Mutants of a 73-residue minibinder against a radical SAM core domain-containing protein

The target is a radical SAM core domain-containing protein.

Target sequence: MNFSDRIIRPPFEARSIFLQVTSGCSHNSCKFCDYYKTTAFKISSEEEVISDLKELHDRKVTHNRVWLLSADPFGLDYERLCSIAELIRKHLPYANSIGCYARVDSLKDKSIRQLKELKKLGYNSIVFGVESCDDNLLDYMNKGYCSDDVIEQIRKMDESNMGYTFTFLNGMGGHDYGLNHAIQSAKVFNKLNPERIMINRLTIWENTPLYSKVENNIFEMPTEKECIRELMAFIDKLEIDTFIDATNNTNIIPFFGKTTNKENILDKLNDEIKRFK

Starting binder sequence: MRVRIRIRIFQNDDDNDVLFDADVYDFVIDGDFDYDDDYIEFNGKLYEIVGVDEGYDDGKDIDIDLVVIPVDV

Computed backbone of the complex, before any changes:
């Protein structure tokens, strides 16, 4: 298998078949991400993909879902994504479902008709690293797009009936901006139809620009109590039916549940917050 | 090779689709841990594996961090 780095995937994709179609990150300038800082961006050759698929075939793999690596496989053009799906179908006869991480702005060159065709080819349940829909925060963290891009591009997913997950980065607002982060993100998510919202908590990595800002007192990290308040504000402002997955081990209070039960989530978080600083 | 494993058991409180208060079990094995199945038996009970993560807690790396829920009978 041609893997250029460690496998980065959501916890719920751990048993998926991993296939590298890109390495590194084409954007690679977000202030908080360290995953691909040492890996040059590269598109896997057709020969590399075929070689890996033959190895998987020879291992007699029968799992039905493929997770494409790395940071943003949807950055590949429509014809390449179609070719990958055809190669998977040819070599892995039991594989009928394909997922990956995606950047929101990688949808800009894809039409609704093209997304419908990709859905027919097995692409579904894509994970978008949104992390916020506050425009000041998106700009500050150098995400490379704004909240209007999220609305415009993700509506194409809804129109194509392709399922997706959003990430929400708890603590991204810092010491005193968490409420704005939460409210603006919920406001945008309320216009969209994610099947899941995955909650991660901001971690400061030494090889990121944000680490330097923390060390120099330019960015002040939120307290644990401020993180919980931010998350409570986000959940309170959600008006859509979705699934909150806060089981990642970065979460201060791990849980998961449907937003149809958000009052029980908020009551529990409000009881637990008293234990924190 | 020693593998540090955590199992986090998320259980229903009563009648809601909201799961809090994971019971946590830490252990170490010598060799590989297989999580390719959707289910694991632990302490005589069957659980569904809904996630697999890596962890770090109190100066210890966790090589395999299982998020599991009880199987309804």

All structures and effects on binding described here are computed predictions rather than measurements.

The predicted result of the binder mutation V52K is a large setback. In the starting design, V52 on strand 4 hydrogen bonds through its backbone to target R9 and P11 and rests against target A14. The lysine mutant cannot be placed reliably on the target, so its contacts are unknown. A long, charged side chain probably suits this nonpolar contact poorly, especially with target arginines nearby. The starting design remains the current lead.

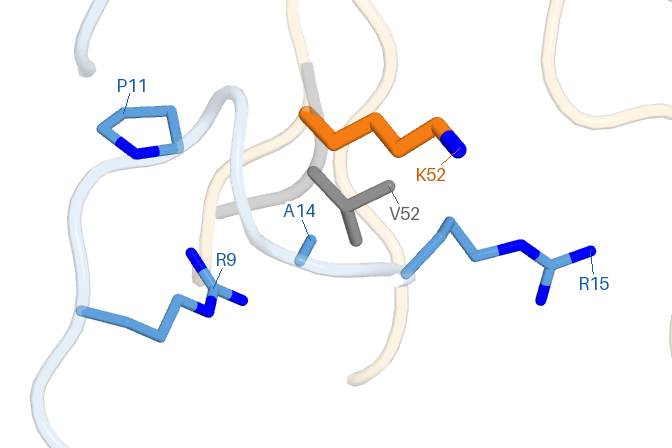
V52K beside target R9, P11, A14 and R15, with the old side chain in gray, the new one in orange and target residues in blue. Throughout, dashed lines are the polar contacts of just the one model drawn; only those that persist from model to model count as bonds in the text.

The F10S/N16K mutant, set against the current lead, is predicted to be a far weaker binder. Binder F10, on strand 1, lies against target T247, P254 and F256, whereas loop residue N16 only grazes target N261. No dependable binding arrangement emerges for the mutant. Trading a well-packed ring for a small polar group is the likelier cause, although this pair cannot separate the two mutations.

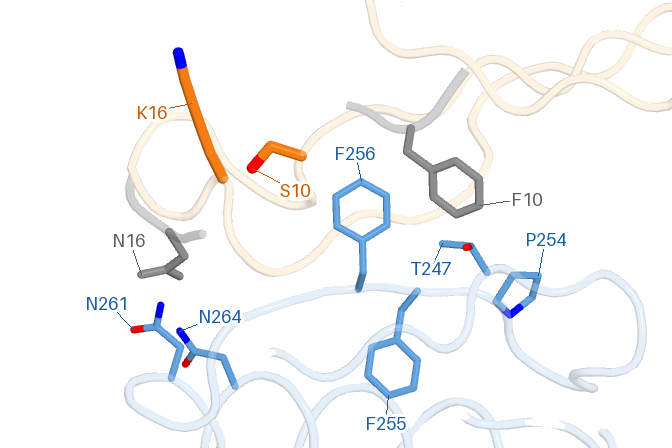
F10S and N16K, laid onto the earlier design's pose, with target T247, P254, F256, N261 and N264.

As a result of F10V alone, much of the predicted affinity is lost. Valine keeps binder position 10 hydrophobic, yet the placement of the binder is again uncertain. Hydrophobicity therefore seems insufficient here: spanning target T247, P254 and F256 probably takes the reach and flat face of a ring.

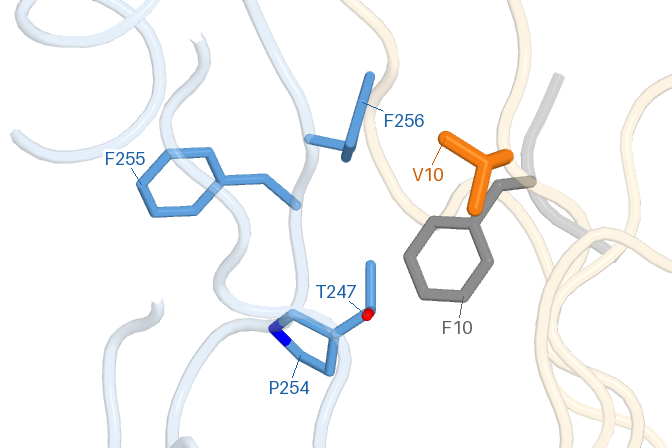
F10V with target T247, P254, F255 and F256.

Y35F is expected to leave binding about as it is. The tyrosine in this binder loop contacts target A14, and the phenylalanine leans on neighboring target R15 instead. The hydroxyl appears dispensable, with one ring contact perhaps standing in for the other. The mutation is not carried forward.

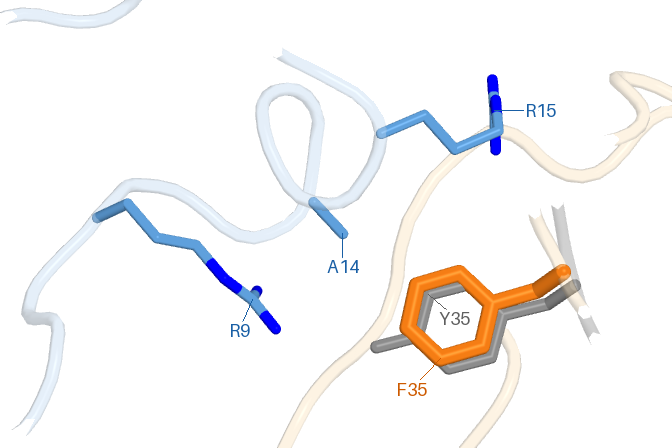
Y35F near target R9, A14 and R15.

Modelled binding by the V52A mutant trails that of the current lead. Alanine preserves the backbone hydrogen bonds to target R9 and P11 but no longer reaches target A14, and binder I69 loses its contact with target F256. Since the hydrogen bonds survive, the valine side chain seems to contribute in its own right, through its fit against the target or its preference for a strand conformation.

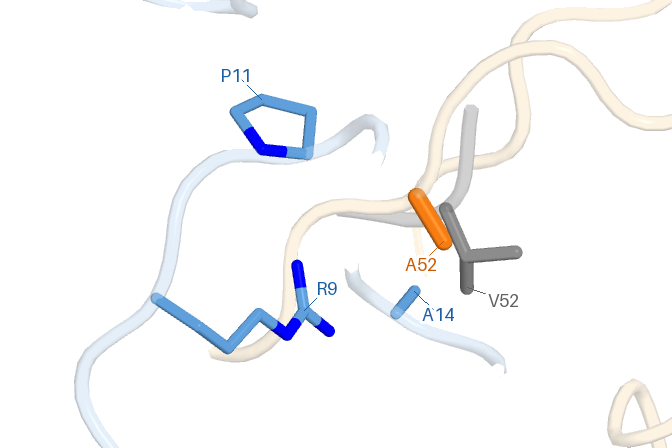
V52A with target R9, P11 and A14.

For D36Q, the prediction amounts to a neutral change. The aspartate sits in a binder loop at the fringe of target R15, and the glutamine only brushes target A14 and R15. Removing a negative charge near an arginine can be costly, but this residue is probably too loosely engaged to matter. The current lead keeps D36.

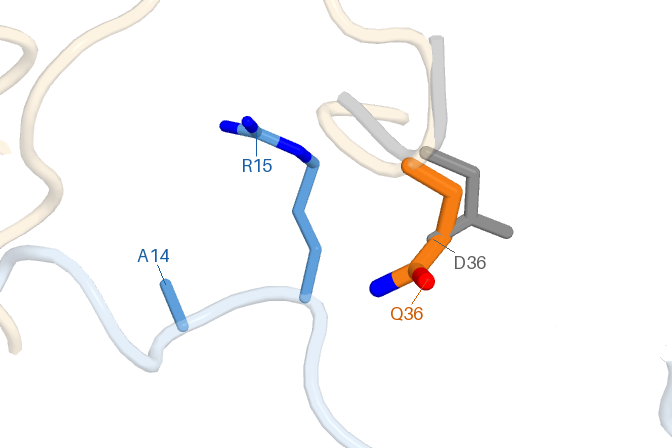
D36Q near target A14 and R15.

Compared with the current lead, the F10G mutant is a much weaker binder in the prediction. Glycine leaves no side chain to cover target T247, P254 and F256, and its flexibility may also loosen binder strand 1. As with serine and valine, the complex cannot be modelled with confidence, which reinforces the inference that this position needs a large hydrophobic group.

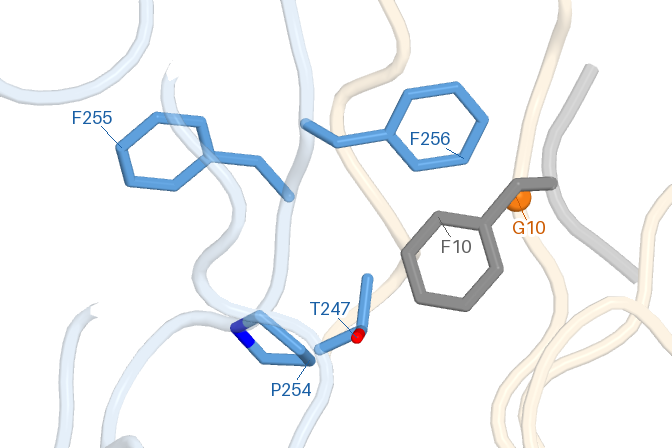
F10G with target T247, P254, F255 and F256.

With F20Y and D21R together, computed affinity is neither appreciably gained nor lost. On binder strand 2, F20 nestles among target I253, F255, I265 and K268, while D21 forms a salt bridge with target K268 but lies near the like-charged target E272. In the mutant, Y20 merely skims target P254, F255 and F256, and R21 has no lasting partner. The contacts do not explain why so much can be given up at no evident cost. Neither mutation is kept.

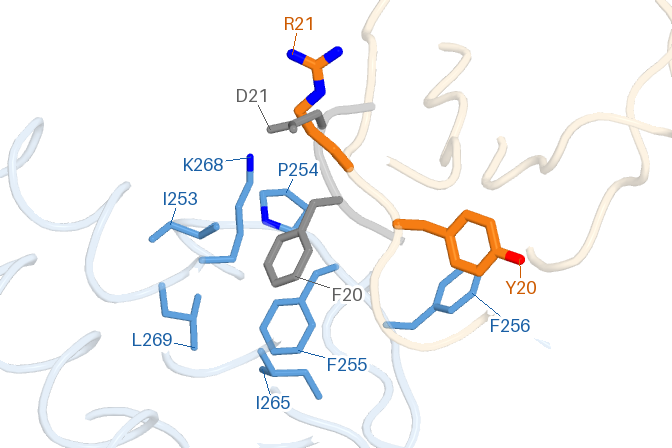
F20Y and D21R with target I253, P254, F255, F256, I265 and K268.

D38Y is expected to weaken binding severely. D38, in a binder loop, forms a salt bridge with target R15, and the tyrosine mutant has no well-defined position on the target. A bulky neutral ring cannot reproduce that charge pairing, which may account for the loss. The contrast with D36Q suggests that the placement of an acidic group matters more than the net charge of the loop.

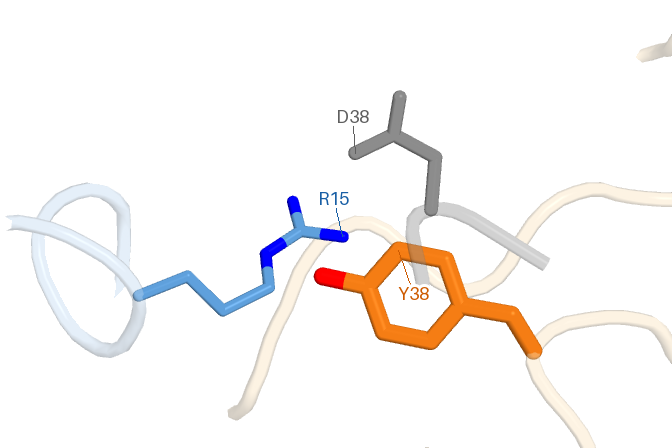
D38Y, laid onto the earlier design's pose, beside target R15.

Predicted binding by the D21Y/Y56H mutant resembles that of the current lead. Binder position 21 gives up its salt bridge with target K268 and its proximity to target E272, and the tyrosine instead packs against target P254 and pairs with its backbone. These changes may roughly cancel. On binder strand 5, Y56 has only glancing contact with target N249, and H56 is similarly peripheral to target R6 and N249. The current lead is unchanged.

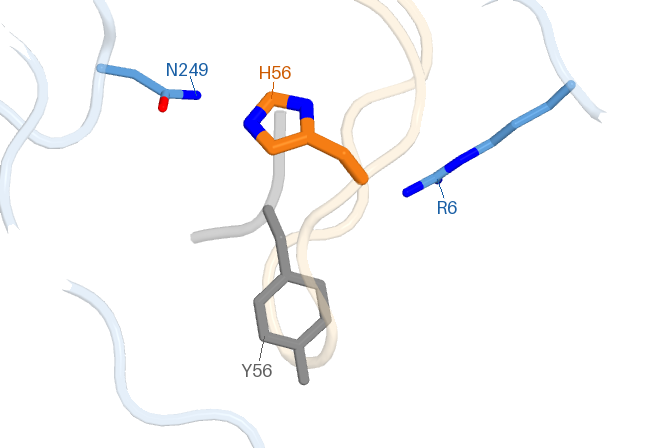
Y56H near target R6 and N249, with the old binder laid onto the new pose.

The computed outcome of D53Y is an improvement. D53, on binder strand 4, packs only against target P11. Tyrosine retains that contact, extends across target T247 and N248, and hydrogen bonds to T247 and to the backbone of N248. It probably suits this partly polar surface because it combines a ring that can lie against proline with a hydroxyl that reaches beyond the span of aspartate. The D53Y mutant becomes the current lead.

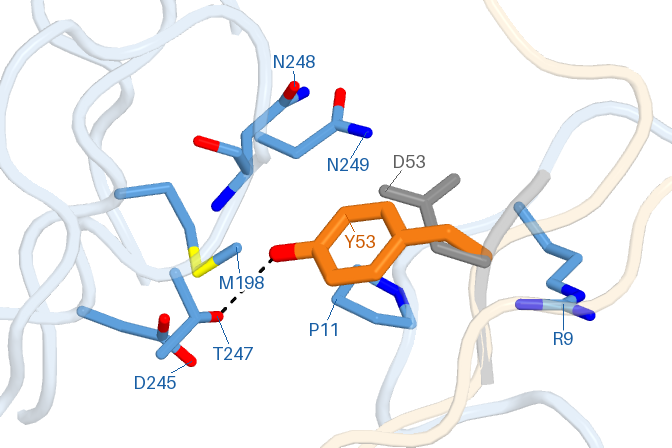
D53Y with target R9, P11, D245, T247, N248 and N249.

The V18A/G51R mutant, set against this new lead, is modelled as a far weaker binder. In a binder loop, V18 contacts target N261 and I265, and alanine keeps only I265. On binder strand 4, G51 hardly meets target P11 and F12, whereas arginine packs against both and forms a salt bridge with target D245, but also approaches target R196. Elsewhere, binder D17 gains contact with target N261 and binder Y35 leaves target A14. Charge repulsion, crowding where glycine stood or thinner packing at position 18 could each outweigh the new salt bridge.

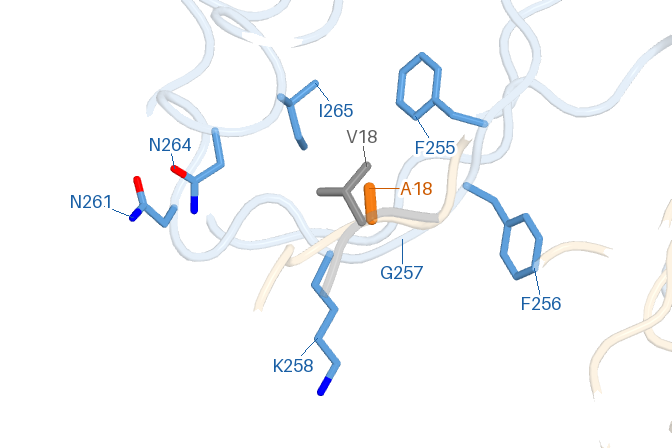
V18A with target F256, K258, N261, N264 and I265.

As a result of V18N and V52Y, predicted affinity falls. Binder N18 stays against target I265 and hydrogen bonds to target N264 and the backbone of target K258 and N261. Binder Y52 keeps the contacts of valine and adds target R15. The surrounding interface shifts: binder F10 gains target F255 and binder V50 and V67 gain target F256, while binder F20 loses target I253 and binder Y35 loses target A14. The added contacts may not repay the cost of burying a polar amide or accommodating a larger ring, and neither mutation can be singled out.

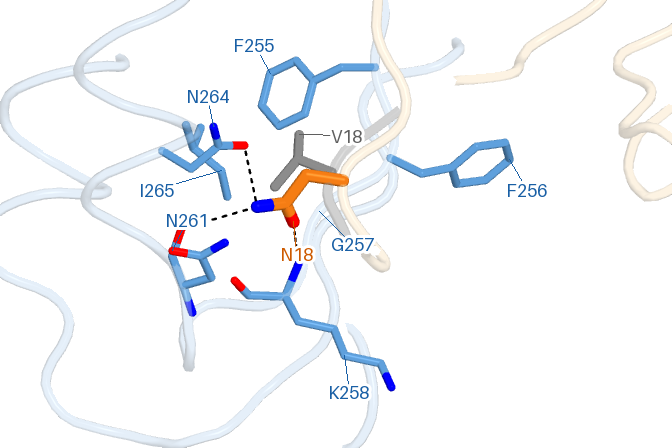
V18N with target G257, K258, N261, N264 and I265.

L19Y and A22K together are expected to improve binding. Both lie on binder strand 2. Like the leucine, Y19 pairs with the backbone of target F256 and packs against that residue. A22 has no consistent contact, and K22 sits near the like-charged target K268. Binder F10 gains packing with target F255, binder D21 with target P254 and binder D37 with target R15. Meanwhile, binder F20 loses target I265, and D21 loses both its salt bridge with target K268 and its closeness to target E272. Aromatic packing at position 19 or a resettling of the strand may underlie the gain, but neither mutation is tested alone. Both are carried into the current lead.

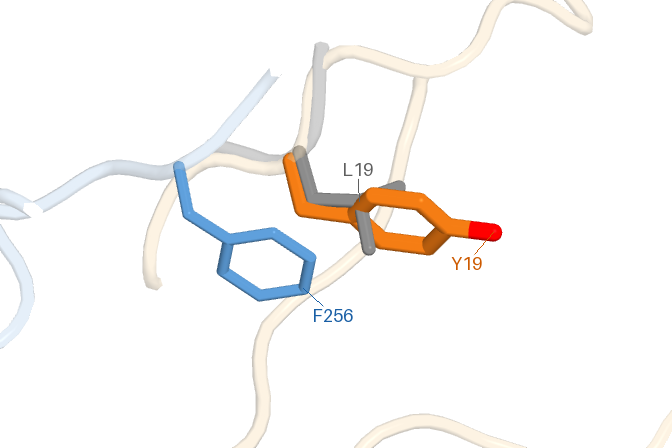
L19Y beside target F256.

Computed binding by the V3T mutant is on a par with that of the current lead. Neither valine nor threonine at this site on binder strand 1 makes sustained contact with the target. Both are beta-branched and similar in size, so the strand presumably tolerates the exchange. V3 is retained.

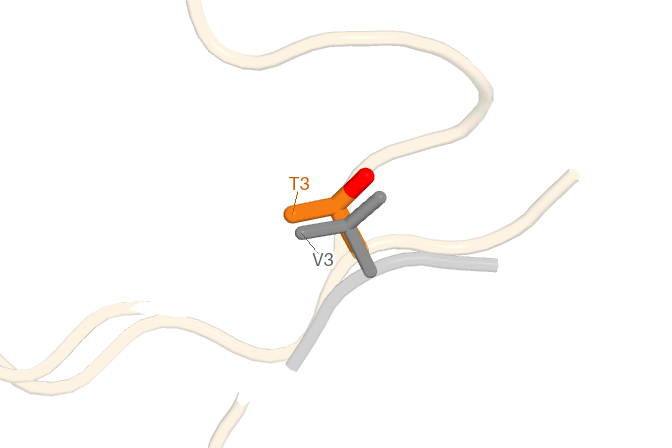
V3T, with no target residue close enough to be drawn.

The prediction for Y53I with V67L is a setback. Binder I53 touches target P11, N248 and N249, but lacks the tyrosine's hydrogen bonds and its packing against target T247. On binder strand 7, V67 also rests on target T247, whereas L67 makes only marginal contact with target P11 and T247. Binder V50 loses target F256 as well. Both mutations loosen the hold on target T247, which plausibly explains the decline, though their shares are unknown.

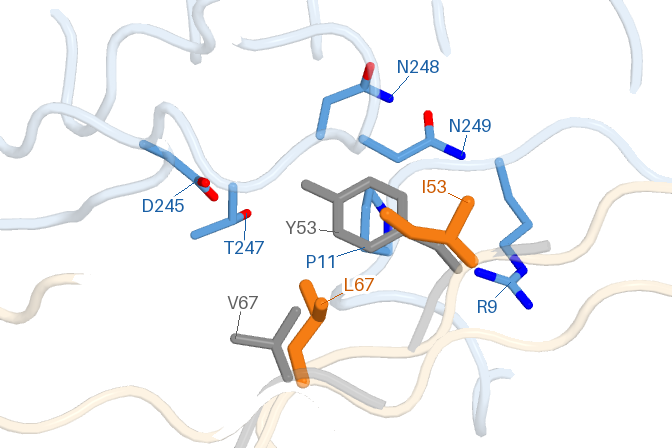
Y53I and V67L with target P11, D245, T247, N248 and N249.

The N16D/Y19F mutant, set against the current lead, is predicted to be a roughly equivalent binder. Binder loop residue N16 scarcely reaches target N264, while D16 packs against it, hydrogen bonds to it and adds a backbone hydrogen bond to target N261. Binder F19 preserves the backbone pairing and packing with target F256, suggesting that the tyrosine hydroxyl is not needed for them. The new polar contacts may do little more than replace bonds to water. Neither mutation is adopted.

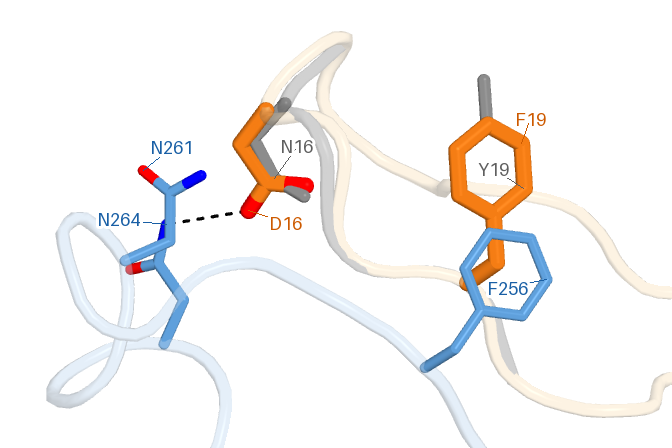
Y19F and N16D with target F256, N261 and N264.

The best design overall carries L19Y, A22K and D53Y. Its interface is modelled with confidence, and it is predicted to bind far better than the starting design.

Final binder sequence: MRVRIRIRIFQNDDDNDVYFDKDVYDFVIDGDFDYDDDYIEFNGKLYEIVGVYEGYDDGKDIDIDLVVIPVDV

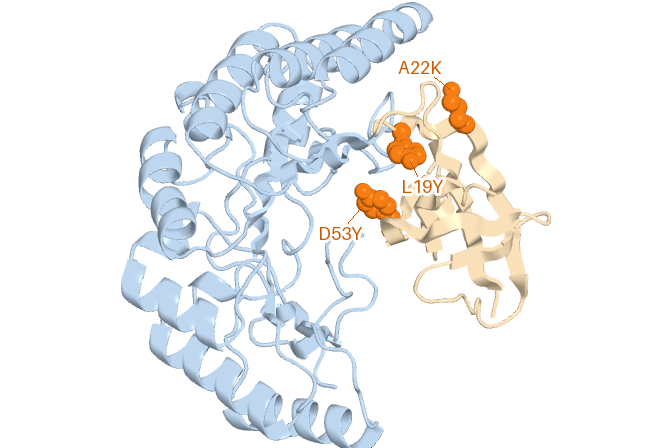
The whole final complex, with the target in pale blue, the binder in pale orange and side chains that differ from the start as orange spheres.

The predictions favor a binder that pairs strand 2 with the backbone of target P254 and F256, anchors the backbone of strand 4 at target R9 and P11, and surrounds these hydrogen bonds with well-fitted side chains. The clearest preferences on the binder are phenylalanine at position 10, covering target T247 and P254 through F256, a compact valine at 52 against target A14, and tyrosine at 53, linking target P11 to T247 and N248. Either tyrosine or phenylalanine appears to suit binder position 19, although the benefit of a ring there is seen only alongside A22K. Binder V18, F20, V50, V67 and I69 supply further nonpolar packing, and binder R8 hydrogen bonds to the backbone of target T247. Aspartate is favored over tyrosine at binder position 38, though its salt bridge with target R15 is not among the final design's contacts.

The predictions disfavor smaller residues at binder position 10 and lysine or alanine at 52. They also disfavor V18A with G51R, V18N with V52Y, and Y53I with V67L, each judged only as a pair. Binder positions 3, 20, 21, 35, 36 and 56 tolerate the mutations tried, and an added hydrogen bond or salt bridge is not by itself a sign of better predicted binding.